# Fitting a nanobody to a helical surface of mixed chemistry

How can a binder cover exposed hydrocarbon without stranding the charged groups beside it? That was the problem posed by a helical site on a fungal N-terminal domain-containing protein from Physalacriaceae. Isoleucines lay among glutamates, a histidine and neutral polar side chains, and polar groups that lose their water generally need hydrogen bonds in return.

The target sequence was: MAEALGIVSSIITLIETSHTIVEYLKDVKEAPKERNKLSKELSTLEIHLGAMNQLTQIEDADDPWLATVQRLSGPFAQLDVLLKGLKKKLKPASDGIGKTKQRLLWKFSKESVEDALKKIERIKSLVIVAFQHDHV

The starting binder was this nanobody: QVQLVESGGGLVQAGGSLRLSCAASGSNSYFVRMGWYRQAPGKQRELVAAIKLSGTIEYADSVKGRFTLSRDNAKNTVYLQMNSLKPEDTAVYYCNVEQIDDYWGQGTQVTVSS

Co-folded model of the target and the binder:
């Protein structure tokens, strides 16, 4: 169904956006505590989403797993907005394909970082619960 | 831990073809990006081709139309088909895969004689 293809595409987009943010954070020199905390949480999220993506790719037929993953579409849409916002604030000025080592600017308040971390943690918990209920 | 097994390098005449392969394995084997870089003597390592989890492929301008990257998701293997090889393509080719960290193969020599 088109909805099942949409959720798989959403998971892939979340993984790739999270990965890109983590890569950008490696070049940020400011706010090392906040930077490291955000990088660590995004890396953990990427691992869980990666596992979810692999398991979702194994079975395409009517699957209780797909129904479970579909229930995360709302939370995933919220996460997508959050991650794209973070990526935009960290985006380097050039094309970024091995040609530039521009210093990336930290443009976040402590409050906005903590808000982002709370949202990431909530989504991560939902993914973990999905694994506990439908797979070993 | 990610393990990479590279194969397919060697010596070939200009205009010839080679096919590189890189099999990646590990306990959690999703890879956000897989591909090849190359490094010629005295030069910096440069991207040749990479494929993202989405299926989007990036090629260096110097190899577009001549090199084709493909991925077998079931085997976590990427293949680089190199056609119309030129002496300028002579380099050590490195497999690269990305998860949280980057992983690199040991490199395979490609030598294109004129």
């Amino acid at each position: 169904m088109a909805e099942a293809l949409g959720i798989v595409s959403s998971i892939i987009t979340l993984i790739e956006t999270s990965h890109t943010i983590v890569e950008y954070l490696k070049d940020v020199k400011e706010a090392p505590k906040e930077r490291n905390k955000l990088s660590k949480e995004l890396s953990t999220l990427e691992i869980h989403l990666g596992a979810m993506n692999q398991l979702t790719q194994i079975e395409d037929a009517d699957d209780p797993w797909l129904a479970t993953v579909q229930r995360l579409s709302g939370p995933f849409a919220q996460l997508d907005v959050l991650l794209k916002g973070l990526k935009k604030k960290l985006k380097p000025a050039s094309d970024g394909i091995g040609k530039t080592k521009q210093r990336l600017l930290w443009k976040f308040s402590k409050e906005s970082v903590e808000d982002a971390l709370k949202k990431i943690e909530r989504i991560k918990s939902l993914v973990i619960v999905a694994f506990q209920h439908d797979h070993v | 831990q990610v393990q990479l097994v590279e194969s397919g390098g060697g010596l070939v005449q200009a205009g010839g073809s080679l096919r590189l392969s890189c099999a990646a394995s590990g306990s959690n084997s999703y890879f956000v990006r897989m591909g090849w870089y190359r490094q010629a003597p005295g030069k910096q390592r440069e991207l040749v081709a990479a494929i993202k989890l989405s299926g989007t492929i990036e090629y260096a301008d110097s190899v577009k139309g001549r090199f084709t990257l493909s991925r077998d998701n079931a085997k976590n293997t990427v293949y680089l088909q190199m056609n119309s090889l030129k002496p300028e393509d002579t380099a050590v080719y490195y497999c690269n895969v990305e998860q949280i960290d980057d992983y690199w193969g040991q490199g395979t020599q490609v030598t294109v004689s004129s």

Residues were numbered sequentially along each chain, not by an antibody convention. Every structure and every verdict on binding here was computed, and none was measured.

In the starting model, the binder's CDR1 loop placed Tyr30 against target Glu46, Gly50 and Gln54, and Val32 against target His19. CDR2 covered target Ile12, Ile15 and Glu16, while CDR3 reached target His19, Ser43, Glu46 and Ile47. Each mutant was made from the best design so far and compared with it.

## Glu98Phe

Glu98Phe, in CDR3, was predicted to be severely damaging. The binder's glutamate had hydrogen-bonded to target His19, and the mutant could not be placed on the target with confidence. A phenyl ring is bulkier and has no oxygen to accept that bond, so lost polarity or crowding may have been responsible. Glu98 stayed.

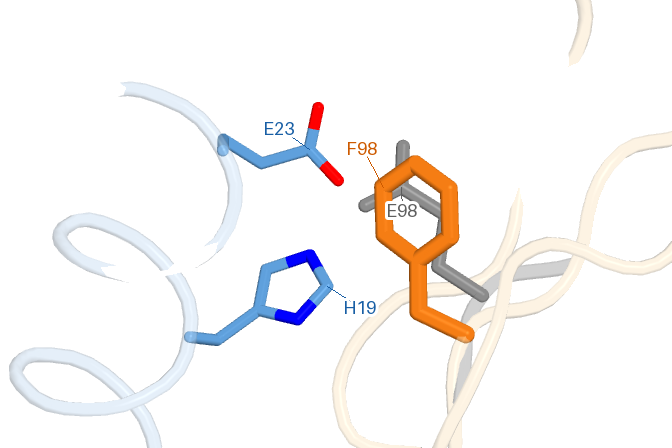
Glu98Phe beside target His19 and Glu23, with the old side chain in gray, the new one in orange and the target's residues in blue. In every panel, a dashed line is a polar contact in that particular model; the text counts only contacts that most of the models share.

## Ile100Tyr

With Ile100Tyr, also in CDR3, predicted affinity fell. The isoleucine had rested against target Ser43, Glu46 and Ile47, whereas the tyrosine version gave no reliable binding geometry. Perhaps a large, rigid ring fitted poorly against this stretch of helix. The mutation was dropped.

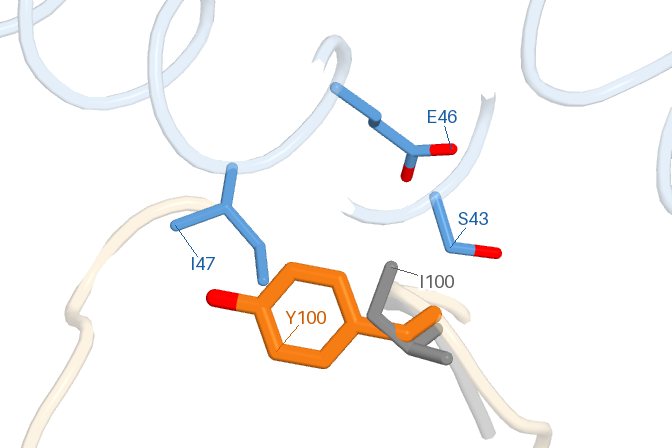
Ile100Tyr with target Ser43, Glu46 and Ile47.

## Ile100Gln

The Ile100Gln mutant was predicted to bind more tightly. Glutamine kept the contacts with target Ser43 and Ile47, gave up the one with Glu46, and added a hydrogen bond to the backbone of Ser43. Its flexible stem and amide tip plausibly suited a patch offering both hydrocarbon and a polar partner.

The gain may also have come from shifts elsewhere. Binder Ser29 acquired a backbone hydrogen bond to target Gln54, and binder Tyr30 and Glu98 settled against target Ile15 and His19, respectively, although binder Lys52 left target Glu16. Ile100Gln was carried forward.

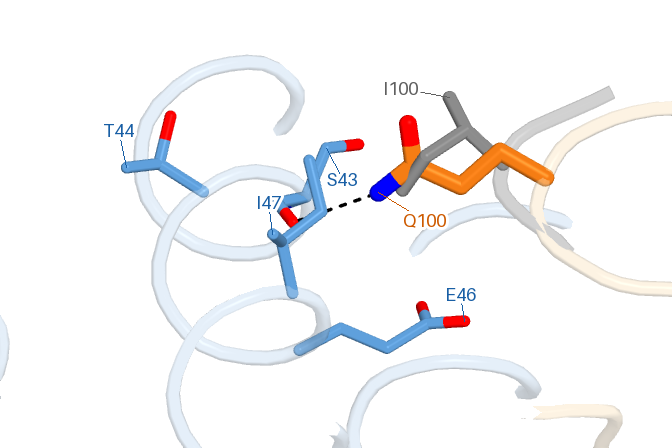
Ile100Gln with target Ser43, Thr44, Glu46 and Ile47.

## Ser29Gly+Leu53Phe

Ser29Gly+Leu53Phe was far inferior by the score. In CDR1, Ser29 had made the backbone bond to target Gln54, and in CDR2, Leu53 had lain against target Ile12 and Ile15. No trustworthy complex emerged for the mutant. Glycine could have loosened its loop, or phenylalanine could have crowded the isoleucines, but the effects were inseparable, and neither mutation was kept.

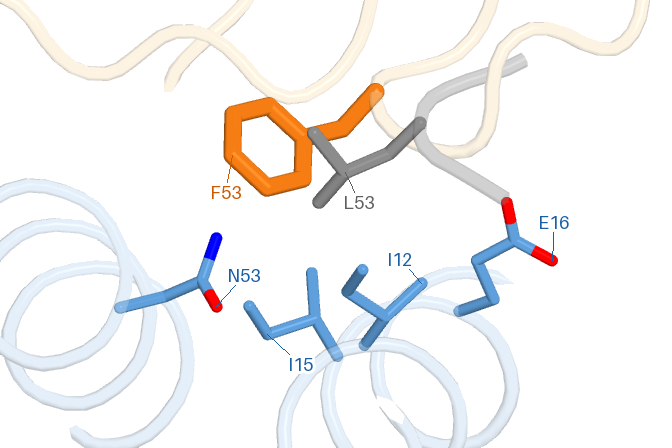
Leu53Phe with target Ile12, Ile15, Glu16 and Asn53.

## Tyr30Gln+Gln100Tyr

The Tyr30Gln+Gln100Tyr mutant was predicted to bind more weakly. Binder Tyr30 had spread across target Ile15, Glu46, Ile47 and Gly50 and hydrogen-bonded to Glu46, while binder Gln100 had bonded to the backbone of target Ser43. Where the replacements sat was uncertain. Tyrosine at position 100 had already fared poorly alone, though losing the broad ring at position 30 may have cost something too. The pair was discarded.

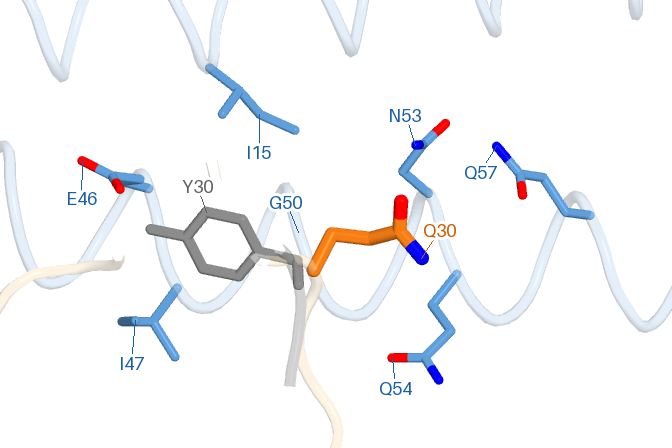
Tyr30Gln among target residues including Ile15, Glu46, Ile47 and Gly50.

## Leu53Trp

Predicted affinity fell steeply with Leu53Trp. Leucine had offered a compact nonpolar surface to target Ile12 and Ile15, and with tryptophan the binder found no convincing placement. Because this mutation came alone, it suggested more directly that a large aromatic group did not fit here, even with hydrophobic neighbours. Leucine was retained.

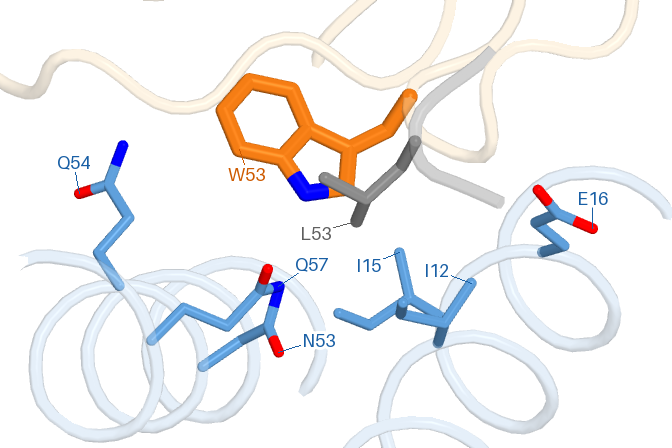
Leu53Trp among target residues including Ile12, Ile15 and Glu16.

## Tyr30Phe+Gln99Met

Tyr30Phe+Gln99Met was predicted to be highly damaging. The first mutation removed the hydroxyl that had bonded to target Glu46. The second altered a CDR3 residue with a backbone hydrogen bond to target His19, which methionine could in principle have kept. The modelled complex was too uncertain to show what survived or which change mattered more, and both were set aside.

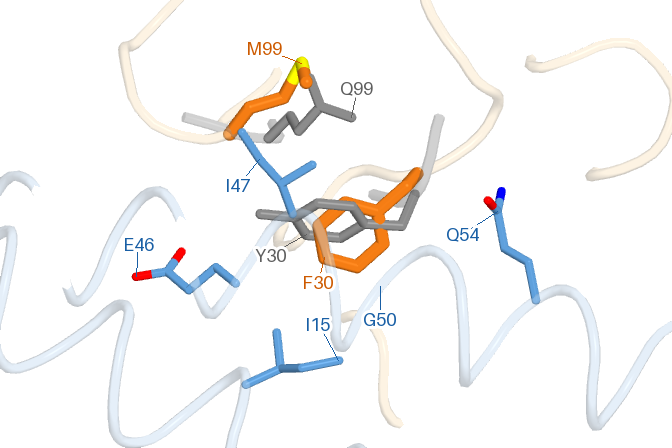
Tyr30Phe+Gln99Met with target Ile15, Glu46, Ile47, Gly50 and Gln54.

## Leu53Val

Leu53Val was inferior by the score. Where leucine had touched target Ile12 and Ile15, the shorter valine touched Ile12 and Glu16, and binder Tyr30 also lost contact with Ile15. Uncovering that hydrophobic side chain was a likely cost. The best design so far still carried only Ile100Gln.

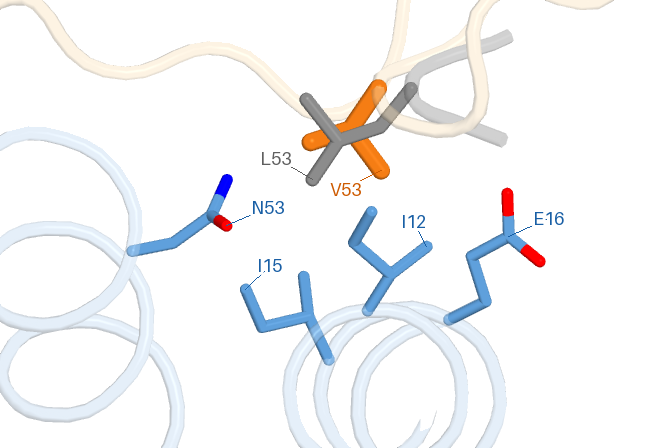
Leu53Val with target Ile12, Ile15, Glu16 and Asn53.

## Ser29Asn+Ser54Tyr

The Ser29Asn+Ser54Tyr mutant was predicted to bind much more weakly. Ser54, in CDR2, had held target Glu16 through both backbone and side-chain hydrogen bonds, and binder Ser29 had bonded to target Gln54. The new contacts could not be read with confidence. Tyrosine carries its hydroxyl much farther out than serine, which could have broken the close arrangement at Glu16, but the asparagine could not be cleared of blame. Neither was adopted.

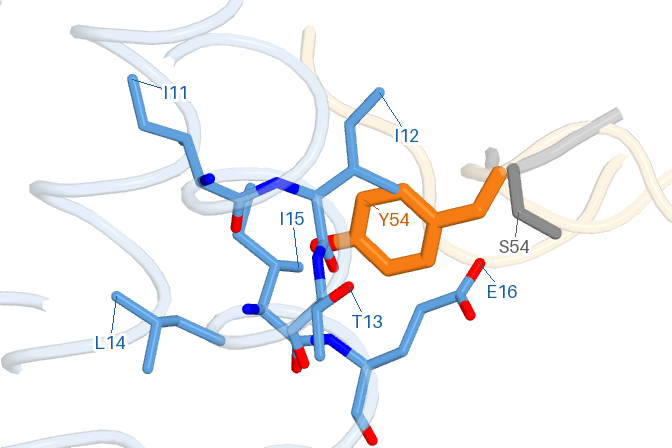
Ser54Tyr, laid onto the earlier design's pose, with target residues Ile11 through Glu16.

## Ser29Thr

Ser29Thr was predicted to be tolerated, leaving affinity about level. Threonine preserved the backbone bond to target Gln54 and added a side-chain bond to it, while binder Gln100 gained hydrogen bonds to target Ser43 and Glu46. These brought no clear benefit, possibly because exposed polar groups were merely exchanging water for similar partners. Serine remained.

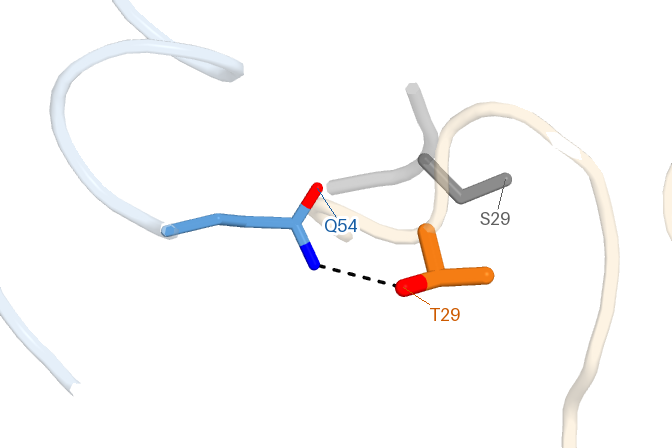
Ser29Thr with target Gln54.

## Ser29Phe+Leu53Val

With Ser29Phe+Leu53Val, predicted affinity rose. Phe29 lost the backbone bond and only grazed target Gln54, which now hydrogen-bonded to Asn76 of the binder's framework. Val53 again met target Ile12 and Glu16 in place of Ile12 and Ile15. Binder Tyr30 left target Ile15, and binder Gln99 lost its backbone bond to target His19.

Since Leu53Val alone had been unfavorable in the same background, the gain pointed to Ser29Phe, at least in valine's company. The ring's slight contact did not explain it, though a change in how the loop sat was conceivable. Both mutations joined Ile100Gln in the best design so far.

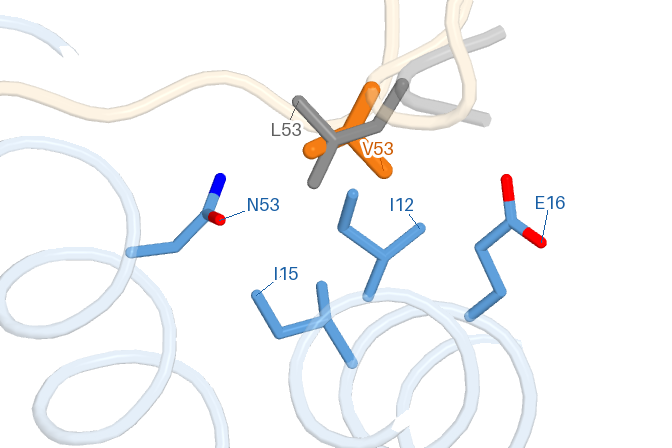
Leu53Val near target Ile12, Ile15, Glu16 and Asn53.

## Gln100Val

Gln100Val was predicted to be advantageous. Valine surrendered glutamine's bond to the backbone of target Ser43, but nestled against Ser43, Glu46 and Ile47 and made a backbone hydrogen bond to Glu46. The original isoleucine had touched the same residues without that bond, so the smaller side chain may have let the CDR3 main chain approach more closely. Val100 was carried forward.

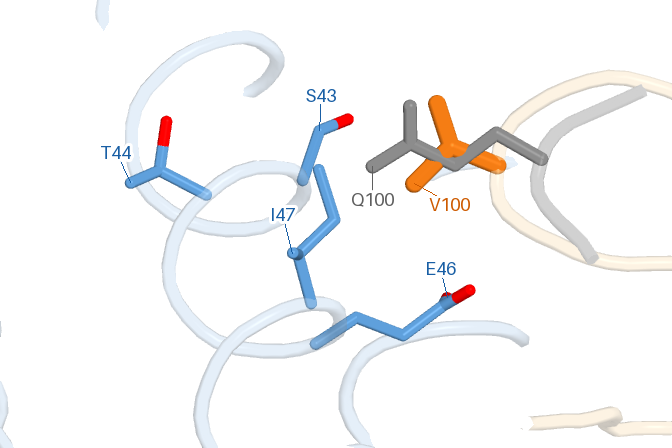
Gln100Val with target Ser43, Thr44, Glu46 and Ile47.

## Tyr30Phe

Tyr30Phe on its own made predicted affinity fall sharply. The ring still lay against target Glu46, Ile47 and Gly50, but the hydrogen bond to Glu46 was gone, and the return of binder Gln99's backbone bond to target His19 did not compensate. With only a hydroxyl removed, the natural inference was that a ring covering this carboxylate also needed to supply it with a donor. Tyr30 stayed.

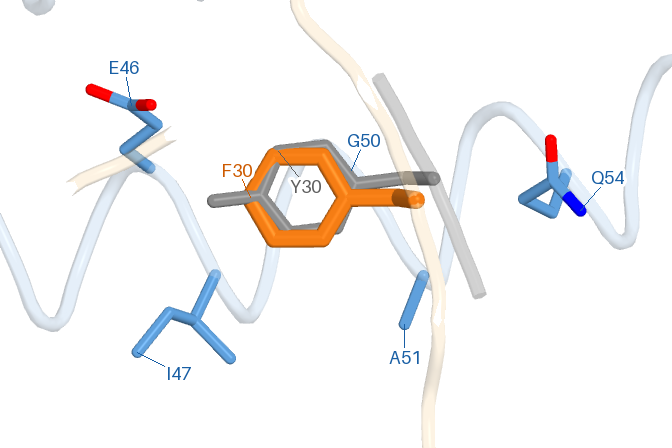
Tyr30Phe with target Glu46, Ile47, Gly50, Ala51 and Gln54.

## Phe29Ala+Val53Ile

By the score, Phe29Ala+Val53Ile was greatly inferior. Alanine, like phenylalanine, merely brushed target Gln54, and isoleucine met target Ile12 and Glu16 just as valine had. Binder Gln99 even regained its backbone bond to target His19. The contacts did not account for so large a loss, and neither mutation could be singled out. Both were rejected.

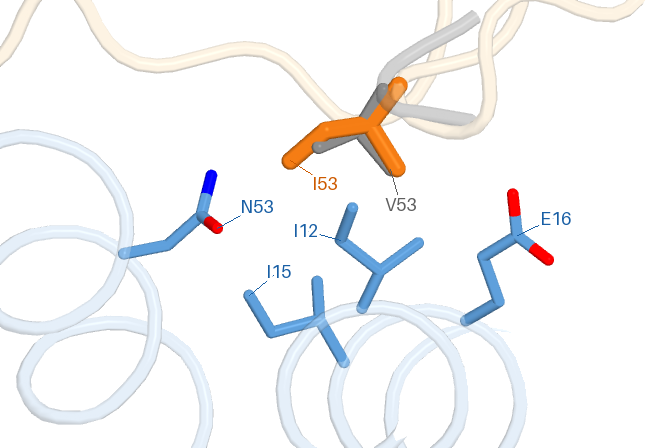
Val53Ile with target Ile12, Ile15, Glu16 and Asn53.

## Glu98Ser+Gln99Tyr

Glu98Ser+Gln99Tyr was predicted to be strongly damaging. Binder Glu98 had leaned on target His19 and hydrogen-bonded to it, despite lying near the like charge of target Glu23, while binder Gln99 had scarcely reached target His19 and Glu46. The mutant had no dependable docked structure. Together with Glu98Phe, this suggested that the histidine contact outweighed the repulsion, although the new tyrosine may also have interfered. The pair was not kept.

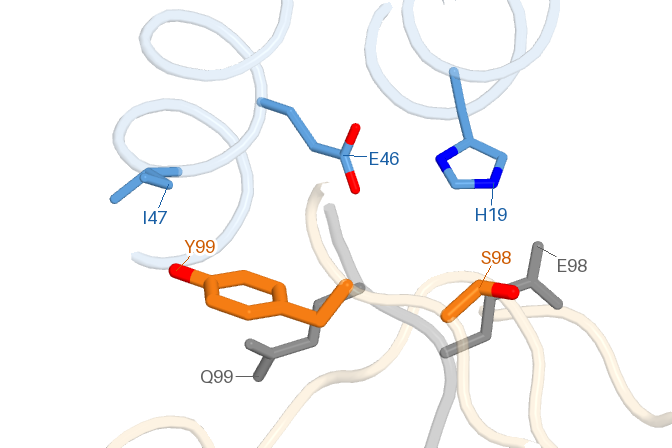
Glu98Ser+Gln99Tyr with target His19, Glu46 and Ile47.

## Phe29Gly+Val32Tyr

The Phe29Gly+Val32Tyr mutant was predicted to bind more weakly. Position 29 remained at the fringe of target Gln54, while Tyr32 extended valine's contact with target His19 to Ile15 and Glu16. Binder Tyr30 regained target Ile15, and binder Ser54 gained a hydrogen bond to target Glu16. However, binder Val53 came away from target Ile12 and Glu16, and binder Val100 lost its backbone bond to target Glu46. The larger ring may have displaced its neighbours, or removing Phe29 may have been the cost. Neither change was carried forward.

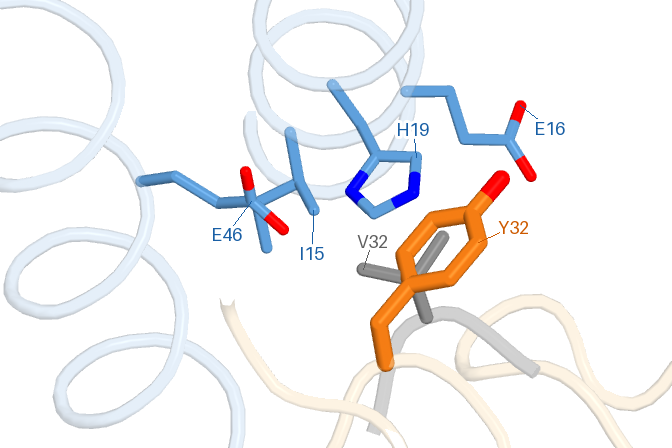
Val32Tyr with target Ile15, Glu16, His19 and Glu46.

## Ser29Phe+Leu53Val+Ile100Val

The best design overall differed from the start by Ser29Phe+Leu53Val+Ile100Val. It was far superior to the starting nanobody by the score, and its interface was predicted with moderate confidence.

Its sequence was: QVQLVESGGGLVQAGGSLRLSCAASGSNFYFVRMGWYRQAPGKQRELVAAIKVSGTIEYADSVKGRFTLSRDNAKNTVYLQMNSLKPEDTAVYYCNVEQVDDYWGQGTQVTVSS

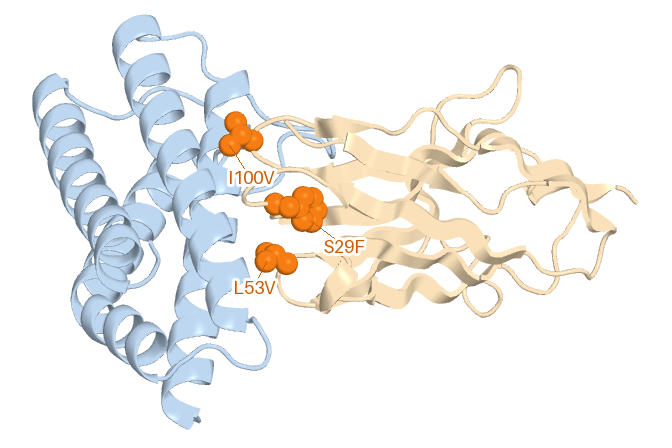
The whole final complex, with the target in pale blue, the binder in pale orange and the side chains of Ser29Phe+Leu53Val+Ile100Val as orange spheres.

What, then, did this target want? In the predictions, binder positions 30, 32, 53, 98 and 100 carried the interface. Tyrosine was favored at 30, with its ring over target Ile47 and Gly50 and its hydroxyl bonded to Glu46. Glutamate at 98 and valine at 32 attended target His19, though the only alternative at 32 came in a pair. At 100, valine did best, combining compact packing with a backbone bond to target Glu46. Position 53 suited a modest aliphatic side chain against target Ile12, with valine favored only alongside Phe29, whose benefit the contacts left unexplained.

The predictions argued against large aromatic groups at 53, 98 and 100, and against removing the polar partners of target Glu46 and His19. They favored compact side chains on the helices around a well-placed tyrosine, and did not reliably reward extra contacts for their own sake.